# Reshaping a minibinder against a VOC domain-containing protein

Our target is a VOC domain-containing protein, and the sequence shown may be only one domain of it.

Target: MKIACTHLWVHDQEVALKFWTEKVGMEVREDVSFPEEMGAFRWLTVGPPGQDDVSIVLMAVPGAPVMDESTREQVLDLTAKGFAGTVFLTTDDCQASYEQLSARGVEFTEPPNQMPYGIDSGFRDPSGNSVRLTQRTI

Starting design, a 67-residue minibinder: NVKKRKKRMKRYLRRLLRRYGKKDPEAKKEIKKLLKKLEDMDDDDEDDLDEVQKKLWNFLINIFPFQ

The two are predicted to dock like this:
Amino acid sequence: MKIACTHLWVHDQEVALKFWTEKVGMEVREDVSFPEEMGAFRWLTVGPPGQDDVSIVLMAVPGAPVMDESTREQVLDLTAKGFAGTVFLTTDDCQASYEQLSARGVEFTEPPNQMPYGIDSGFRDPSGNSVRLTQRTI
Amino acid sequence: NVKKRKKRMKRYLRRLLRRYGKKDPEAKKEIKKLLKKLEDMDDDDEDDLDEVQKKLWNFLINIFPFQ
């Protein structure tokens, strides 16, 4: 059994795509759209260079009838508050990664801090999903 | 308008059938099942149309991870 992909709820797929690729440094894996007036479906995936067997789906929250309006609004709100998704990334050098991503425009909510398990940092994507960026001790 | 939604959904499913039907027998079977549901329903049956739209969304998210 292997994980093929997992998803993040995103508020805007184009905004999320630019953040995860241009600022974080992931690459586009798949981007397939049907540009129809009925709310075109877009299958959009990204992933880290060199980790080709797992992808993150940047998934738009669907509207009615797939998801009713009240539920959709709850998902959007919880995502914005940081309670929908978390991505856990590792790095060989947390301070260097922090400086590089900050220079690209990532606003860290937590700068690199020494923890028992390593050097840890955190930021949010444009939809509010949490990201931990950690230099592991082991 | 339910009738307009039904017409657009039939058009969308026919495009999907054209793109995926030859390569994937299970996709072809499911697309044809949804088209038949649309052909058989009354033009004012919003509940059946909503059910087809939910099934279409589930179909799309299940087909793409394996393309």

The target's site combines strand residues, including C5, V32, W43 and M59, with loop residues, including F34, E37, M38, F41, P62, P65 and V66. The binder meets it mainly through helices 1 and 3.

All structures and binding outcomes here are computed, not measured in a laboratory. Each trial is compared with the reference, the best design so far, which initially is the starting design.

## Trial 1: F64N

The binder's F64, in helix 3, rests against target V32, F41 and W43. Does F64N increase binding, decrease it or leave it unchanged?

Prediction: Essentially unchanged. The small, polar asparagine keeps only W43, so the ring's wider reach appears dispensable. The reference stays.

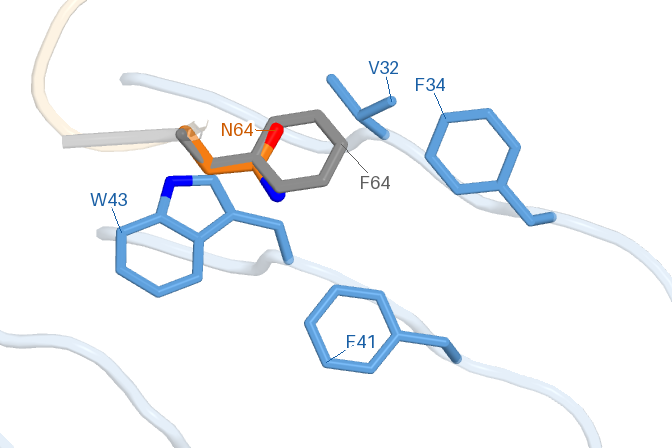
F64N beside target V32, F34, F41 and W43, with the old side chain gray, the new one orange and target residues blue. The close-ups each come from a single predicted structure, whose polar contacts are dashed; the description keeps to bonds found in a majority of the models.

## Trial 2: R11I

In helix 1, the binder's R11 grazes target E37. Is complex formation favoured or disfavoured by R11I?

Prediction: Neither. Isoleucine finds no lasting partner, and the arginine's faint contact was probably worth little. We keep the reference.

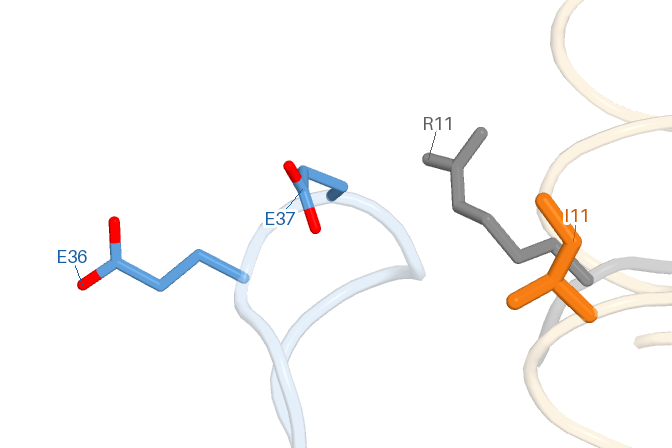
R11I with target E36 and E37.

## Trial 3: R8F+R11K

Binder R8 and R11 lightly brush target M38 and E37, respectively. Would R8F+R11K be a step backward?

Prediction: No, more like standing still. F8 settles against M38, while K11 has no stable contact. A ring suits methionine, but this pair brings no net benefit and is set aside.

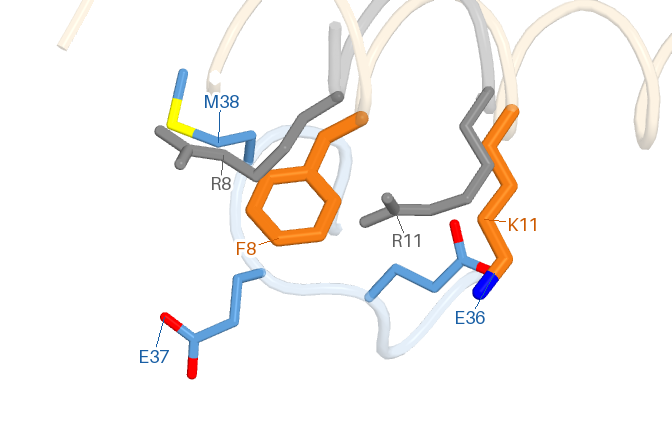
R8F+R11K with target E36, E37 and M38.

## Trial 4: Y12L

The binder's Y12, in helix 1, leans on target F34. How would you classify binding after Y12L: increased, decreased or unchanged?

Prediction: Increased. Leucine keeps F34 and also reaches E37 and M38. A compact, branched side chain seems to fit this target loop better than a flat ring. This design becomes the reference.

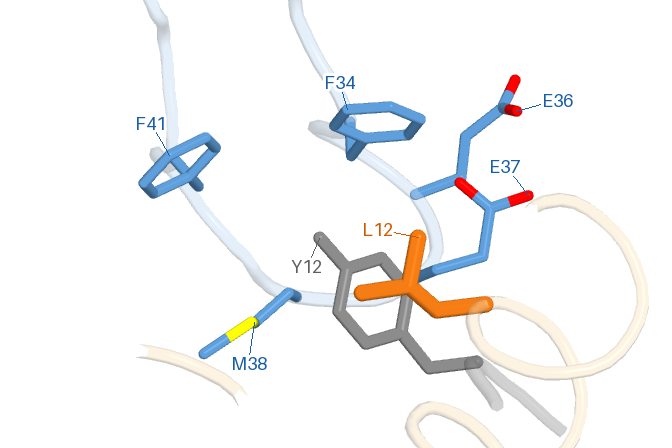
Y12L with target F34, E36, E37, M38 and F41.

## Trial 5: D50L+F64V

In helix 3, binder D50 touches target P65, while F64 now lies against V32, F34, F41 and W43. Does D50L+F64V favour or disfavour the complex?

Prediction: Strongly disfavoured. No reliable bound arrangement emerges, so there are no new contacts to interpret. Valine's poor fit to helices could matter, as could losing a polar residue at 50, but we cannot separate the two. Both are dropped.

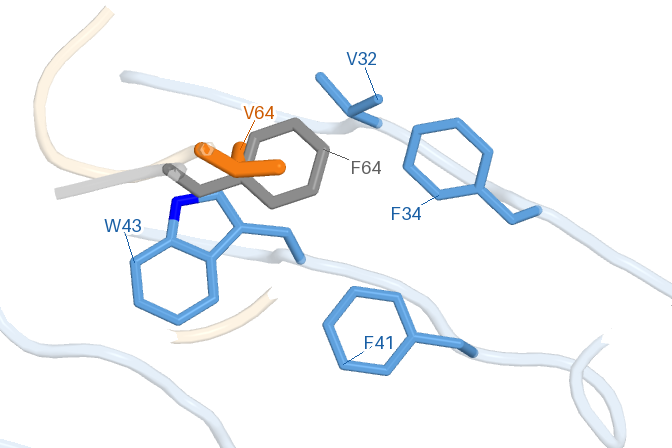
F64V with target V32, F34, F41 and W43.

## Trial 6: K54R+L56I

Binder K54 sits against target P65, and L56 against M38. Would K54R+L56I set the binder back?

Prediction: No, it holds its ground. R54 keeps the contact with target P65 and adds a hydrogen bond to its backbone, while I56 stays on M38. An extra hydrogen bond need not pay, perhaps because water already satisfies those groups. The reference stands.

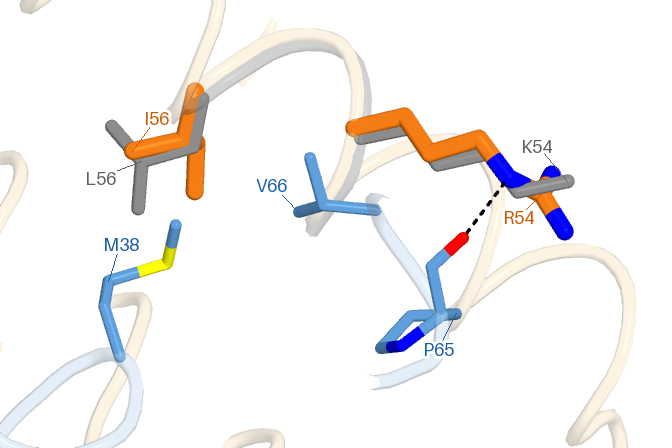
K54R+L56I with target M38, P65 and V66.

## Trial 7: R15K+F64L

The binder's R15 touches target F34 and forms a salt bridge with E37; its F64 covers V32, F34, F41 and W43. Is binding increased, decreased or unchanged by R15K+F64L?

Prediction: Increased. K15 preserves both of arginine's roles, and L64 narrows its contacts to F41 and W43. Binder L60 gains F34, while L56 loses M38. The smaller leucine may let helix 3 seat differently, though lysine could equally be responsible. Both changes enter the reference.

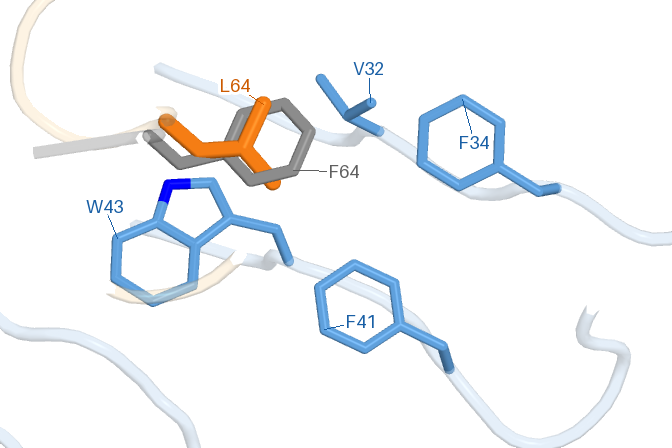
F64L with target V32, F34, F41 and W43.

## Trial 8: D50E

Binder D50 still lies against target P65. Is complex formation favoured or disfavoured by D50E?

Prediction: Disfavoured. Glutamate keeps that contact and binder L56 regains M38, but R8 and R11 lose their contacts with target E37, including R11's salt bridge. The longer acid may shift the binder enough to loosen helix 1. We keep the reference.

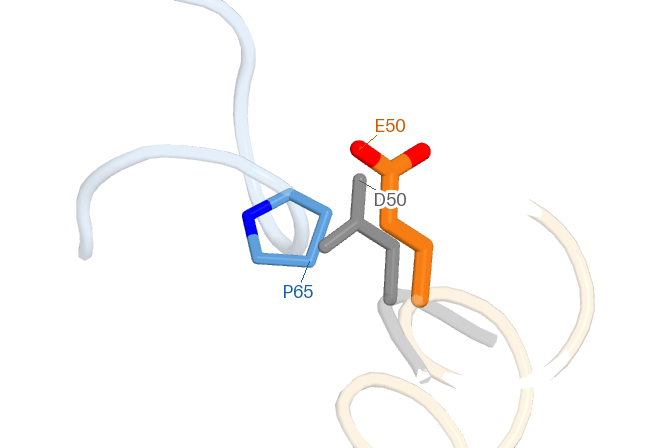
D50E with target P65.

## Trial 9: D50N+L56I

Binder D50 meets target P65, while L56 has no consistent partner. Would D50N+L56I be a step backward?

Prediction: No, a step forward. N50 stays on target P65, and I56 just grazes M38. A neutral amide may suit the nonpolar proline better than an acid does. L56I brought no gain alongside K54R, which hints at asparagine without isolating it. The pair joins the reference.

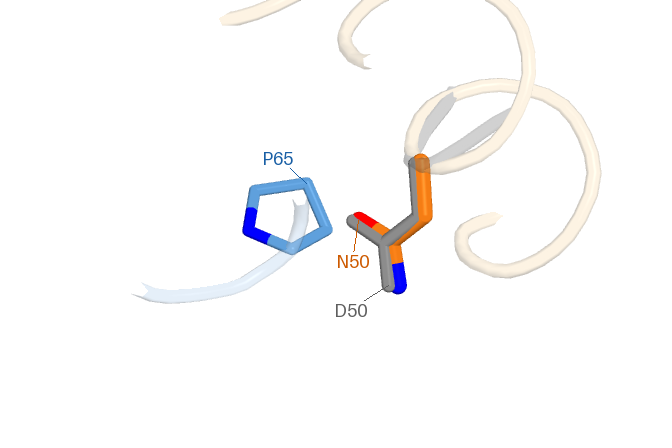
D50N with target P65.

## Trial 10: Q53H

The binder's Q53, in helix 3, also touches target P65. How would you classify the effect of Q53H on binding?

Prediction: About unchanged. Histidine makes the same contact, suggesting that either polar side chain can lie against this proline. The reference keeps glutamine.

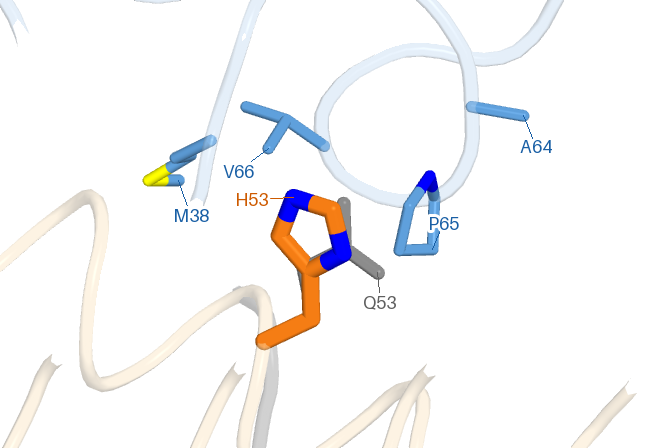
Q53H with target M38, A64, P65 and V66.

## Trial 11: I61F

Binder I61, in helix 3, rests on target W43. Does I61F favour or disfavour the complex?

Prediction: Disfavoured. Phenylalanine retains W43 and reaches M59 as well. Despite the added contact, the ring may be too bulky to sit comfortably against these strands. Isoleucine stays.

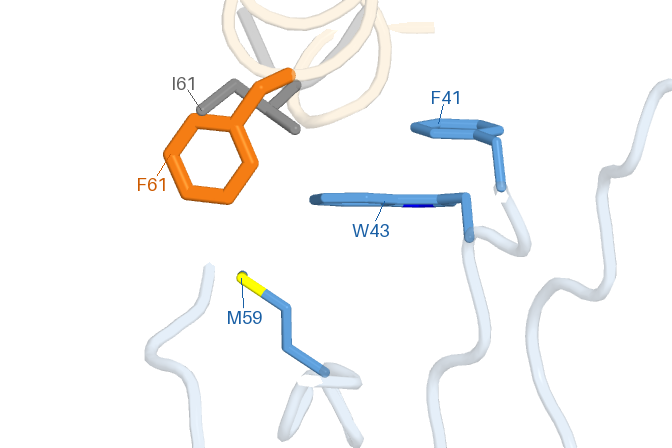
I61F with target F41, W43 and M59.

## Trial 12: Q53H+N62Y

Binder Q53 contacts target P65, whereas N62 has no lasting hold on the target. Would Q53H+N62Y be a step backward?

Prediction: Yes, binding worsens. H53 touches target M38 and P65, and binder I61 gains F41, but Y62 finds no steady partner. Since Q53H alone was neutral, suspicion falls on N62Y or the combination; the contacts do not explain the loss. Neither change is kept.

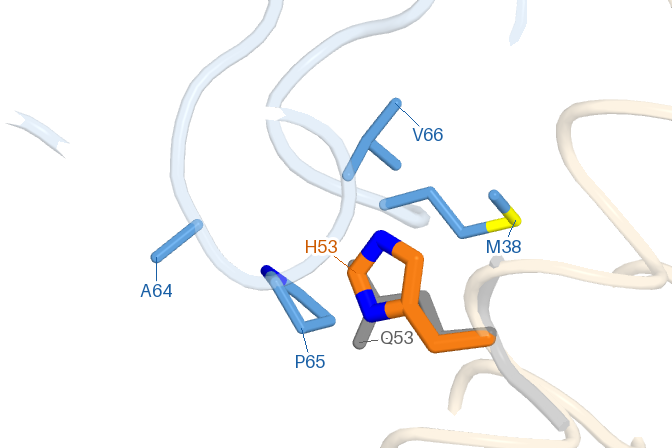
Q53H with target M38, A64, P65 and V66.

## Trial 13: L12E

The binder's L12 nestles among target F34, E37 and M38. Does L12E increase binding, decrease it or leave it unchanged?

Prediction: Decreased. Glutamate trades F34 for P35, keeps E37 and M38, and brings its negative charge close to that of E37. Binder K15 loses F34 and its salt bridge to E37, and W57 loses M38. R8 bridges to E37 instead, and L13 and I56 meet M38, but these gains apparently cannot offset the repulsion and lost hydrophobic contact. Leucine stays.

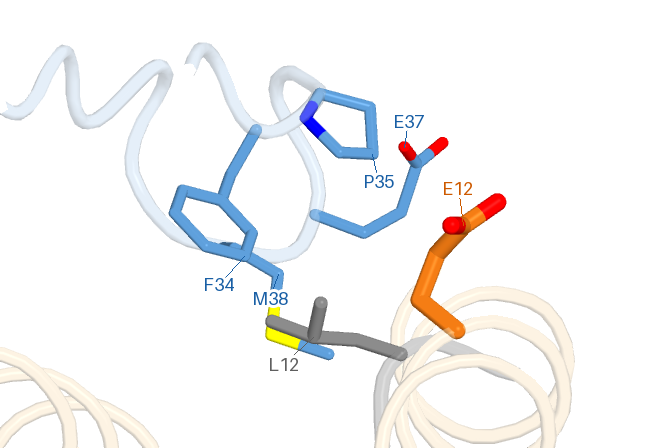
L12E with target F34, P35, E37 and M38.

## Trial 14: K15Y+W57R

Binder K15 touches target F34 and pairs with E37, while W57 spans M38, F41, P62 and V66. Is complex formation favoured or disfavoured by K15Y+W57R?

Prediction: Strongly disfavoured. Y15 only brushes F34 and cannot form the salt bridge. R57 loses M38 and puts a charge among nonpolar F41, P62 and V66. Binder L12 also loses E37 and L64 loses F41, although I56 gains M38 and I61 gains F41. Either change could plausibly do the damage, and both are dropped.

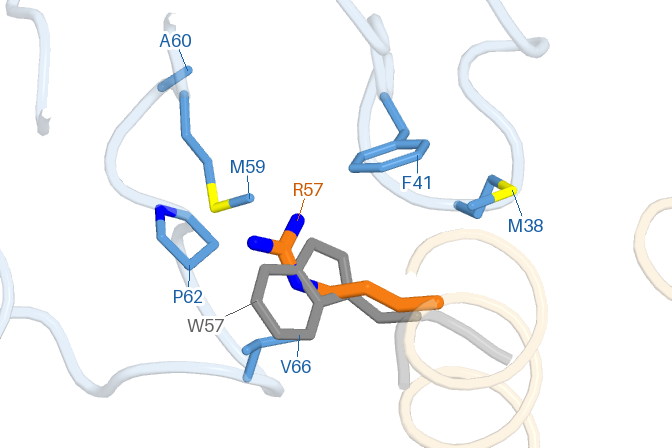
W57R with target M38, F41, M59, A60, P62 and V66.

## Trial 15: Q53H+P65S

Binder Q53 lies against target P65. The binder's own P65, in the loop after helix 3, touches target C5 and W43. Would Q53H+P65S set the binder back?

Prediction: No, more like standing still. H53 keeps the target's proline, and S65 keeps W43 but loses C5. Binder L64 picks up V32, and K15 shifts from F34 toward E37. The C5 contact seems expendable, and the reference stands.

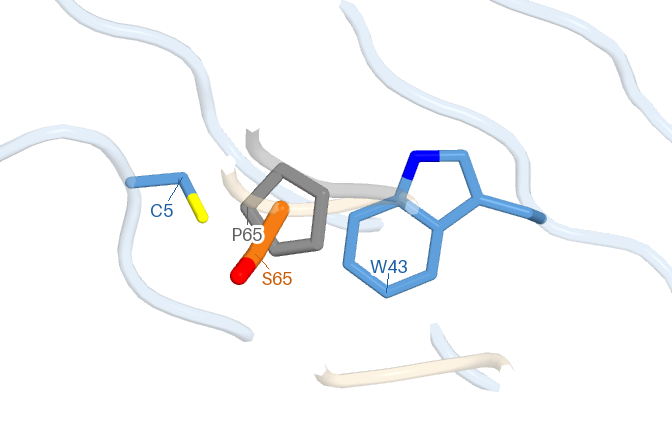
Binder change P65S with target C5 and W43.

## Trial 16: R5F+L64F

Binder R5, in helix 1, grazes target P65, and L64 sits on F41 and W43. Is binding increased, decreased or unchanged by R5F+L64F?

Prediction: Decreased. F5 has no stable contact, while F64 again spreads over V32, F34, F41 and W43. Binder W57 loses F41, and K15 moves from F34 toward E37. The larger ring may disturb its neighbours' fit, consistent with trial 7, but R5F could share the blame. The reference stays.

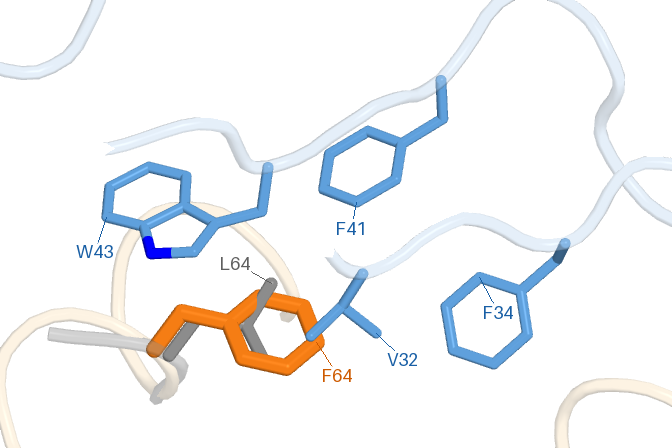
L64F with target V32, F34, F41 and W43.

## What the target wants

The best design comes from trial 9 and carries Y12L+R15K+D50N+L56I+F64L. It is predicted to bind far better than the start, with a confidently modelled interface.

Final design: NVKKRKKRMKRLLRKLLRRYGKKDPEAKKEIKKLLKKLEDMDDDDEDDLNEVQKKIWNFLINILPFQ

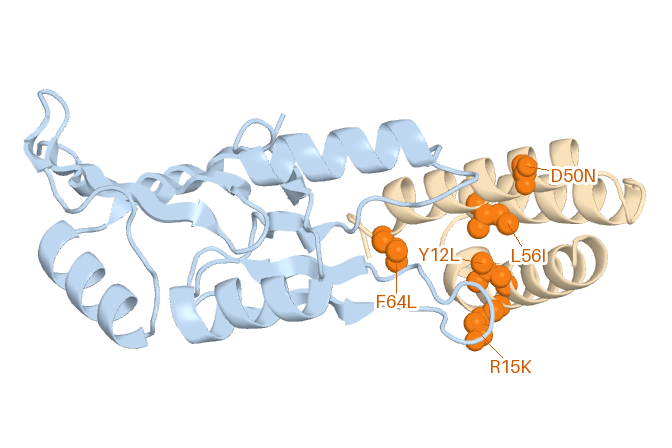
The final complex, with the target pale blue, the binder pale orange and side chains that differ from the start as orange spheres.

On helix 1, the predictions favour leucine at binder position 12, against target F34, E37 and M38; this is the one gain traced to a single change. Beside it, the best design has a positive side chain at 15 pairing with E37, and L16 covering F34.

On helix 3, they favour a hydrophobic face. Binder W57 spans target M38, F41, P62 and V66, while the moderately sized L60, I61 and L64 together cover F34, F41 and W43. Polar N50, Q53 and K54 surround target P65, with neutral asparagine the apparent preference at 50. Binder positions 11, 53 and 65 tolerate the substitutions tried.

The predictions argue against glutamate at 12 or 50 and phenylalanine at 61. They also discourage D50L+F64V, K15Y+W57R, Q53H+N62Y and R5F+L64F, without assigning blame within each pair. Overall, they favour side chains that fit the site over those that simply touch more of it.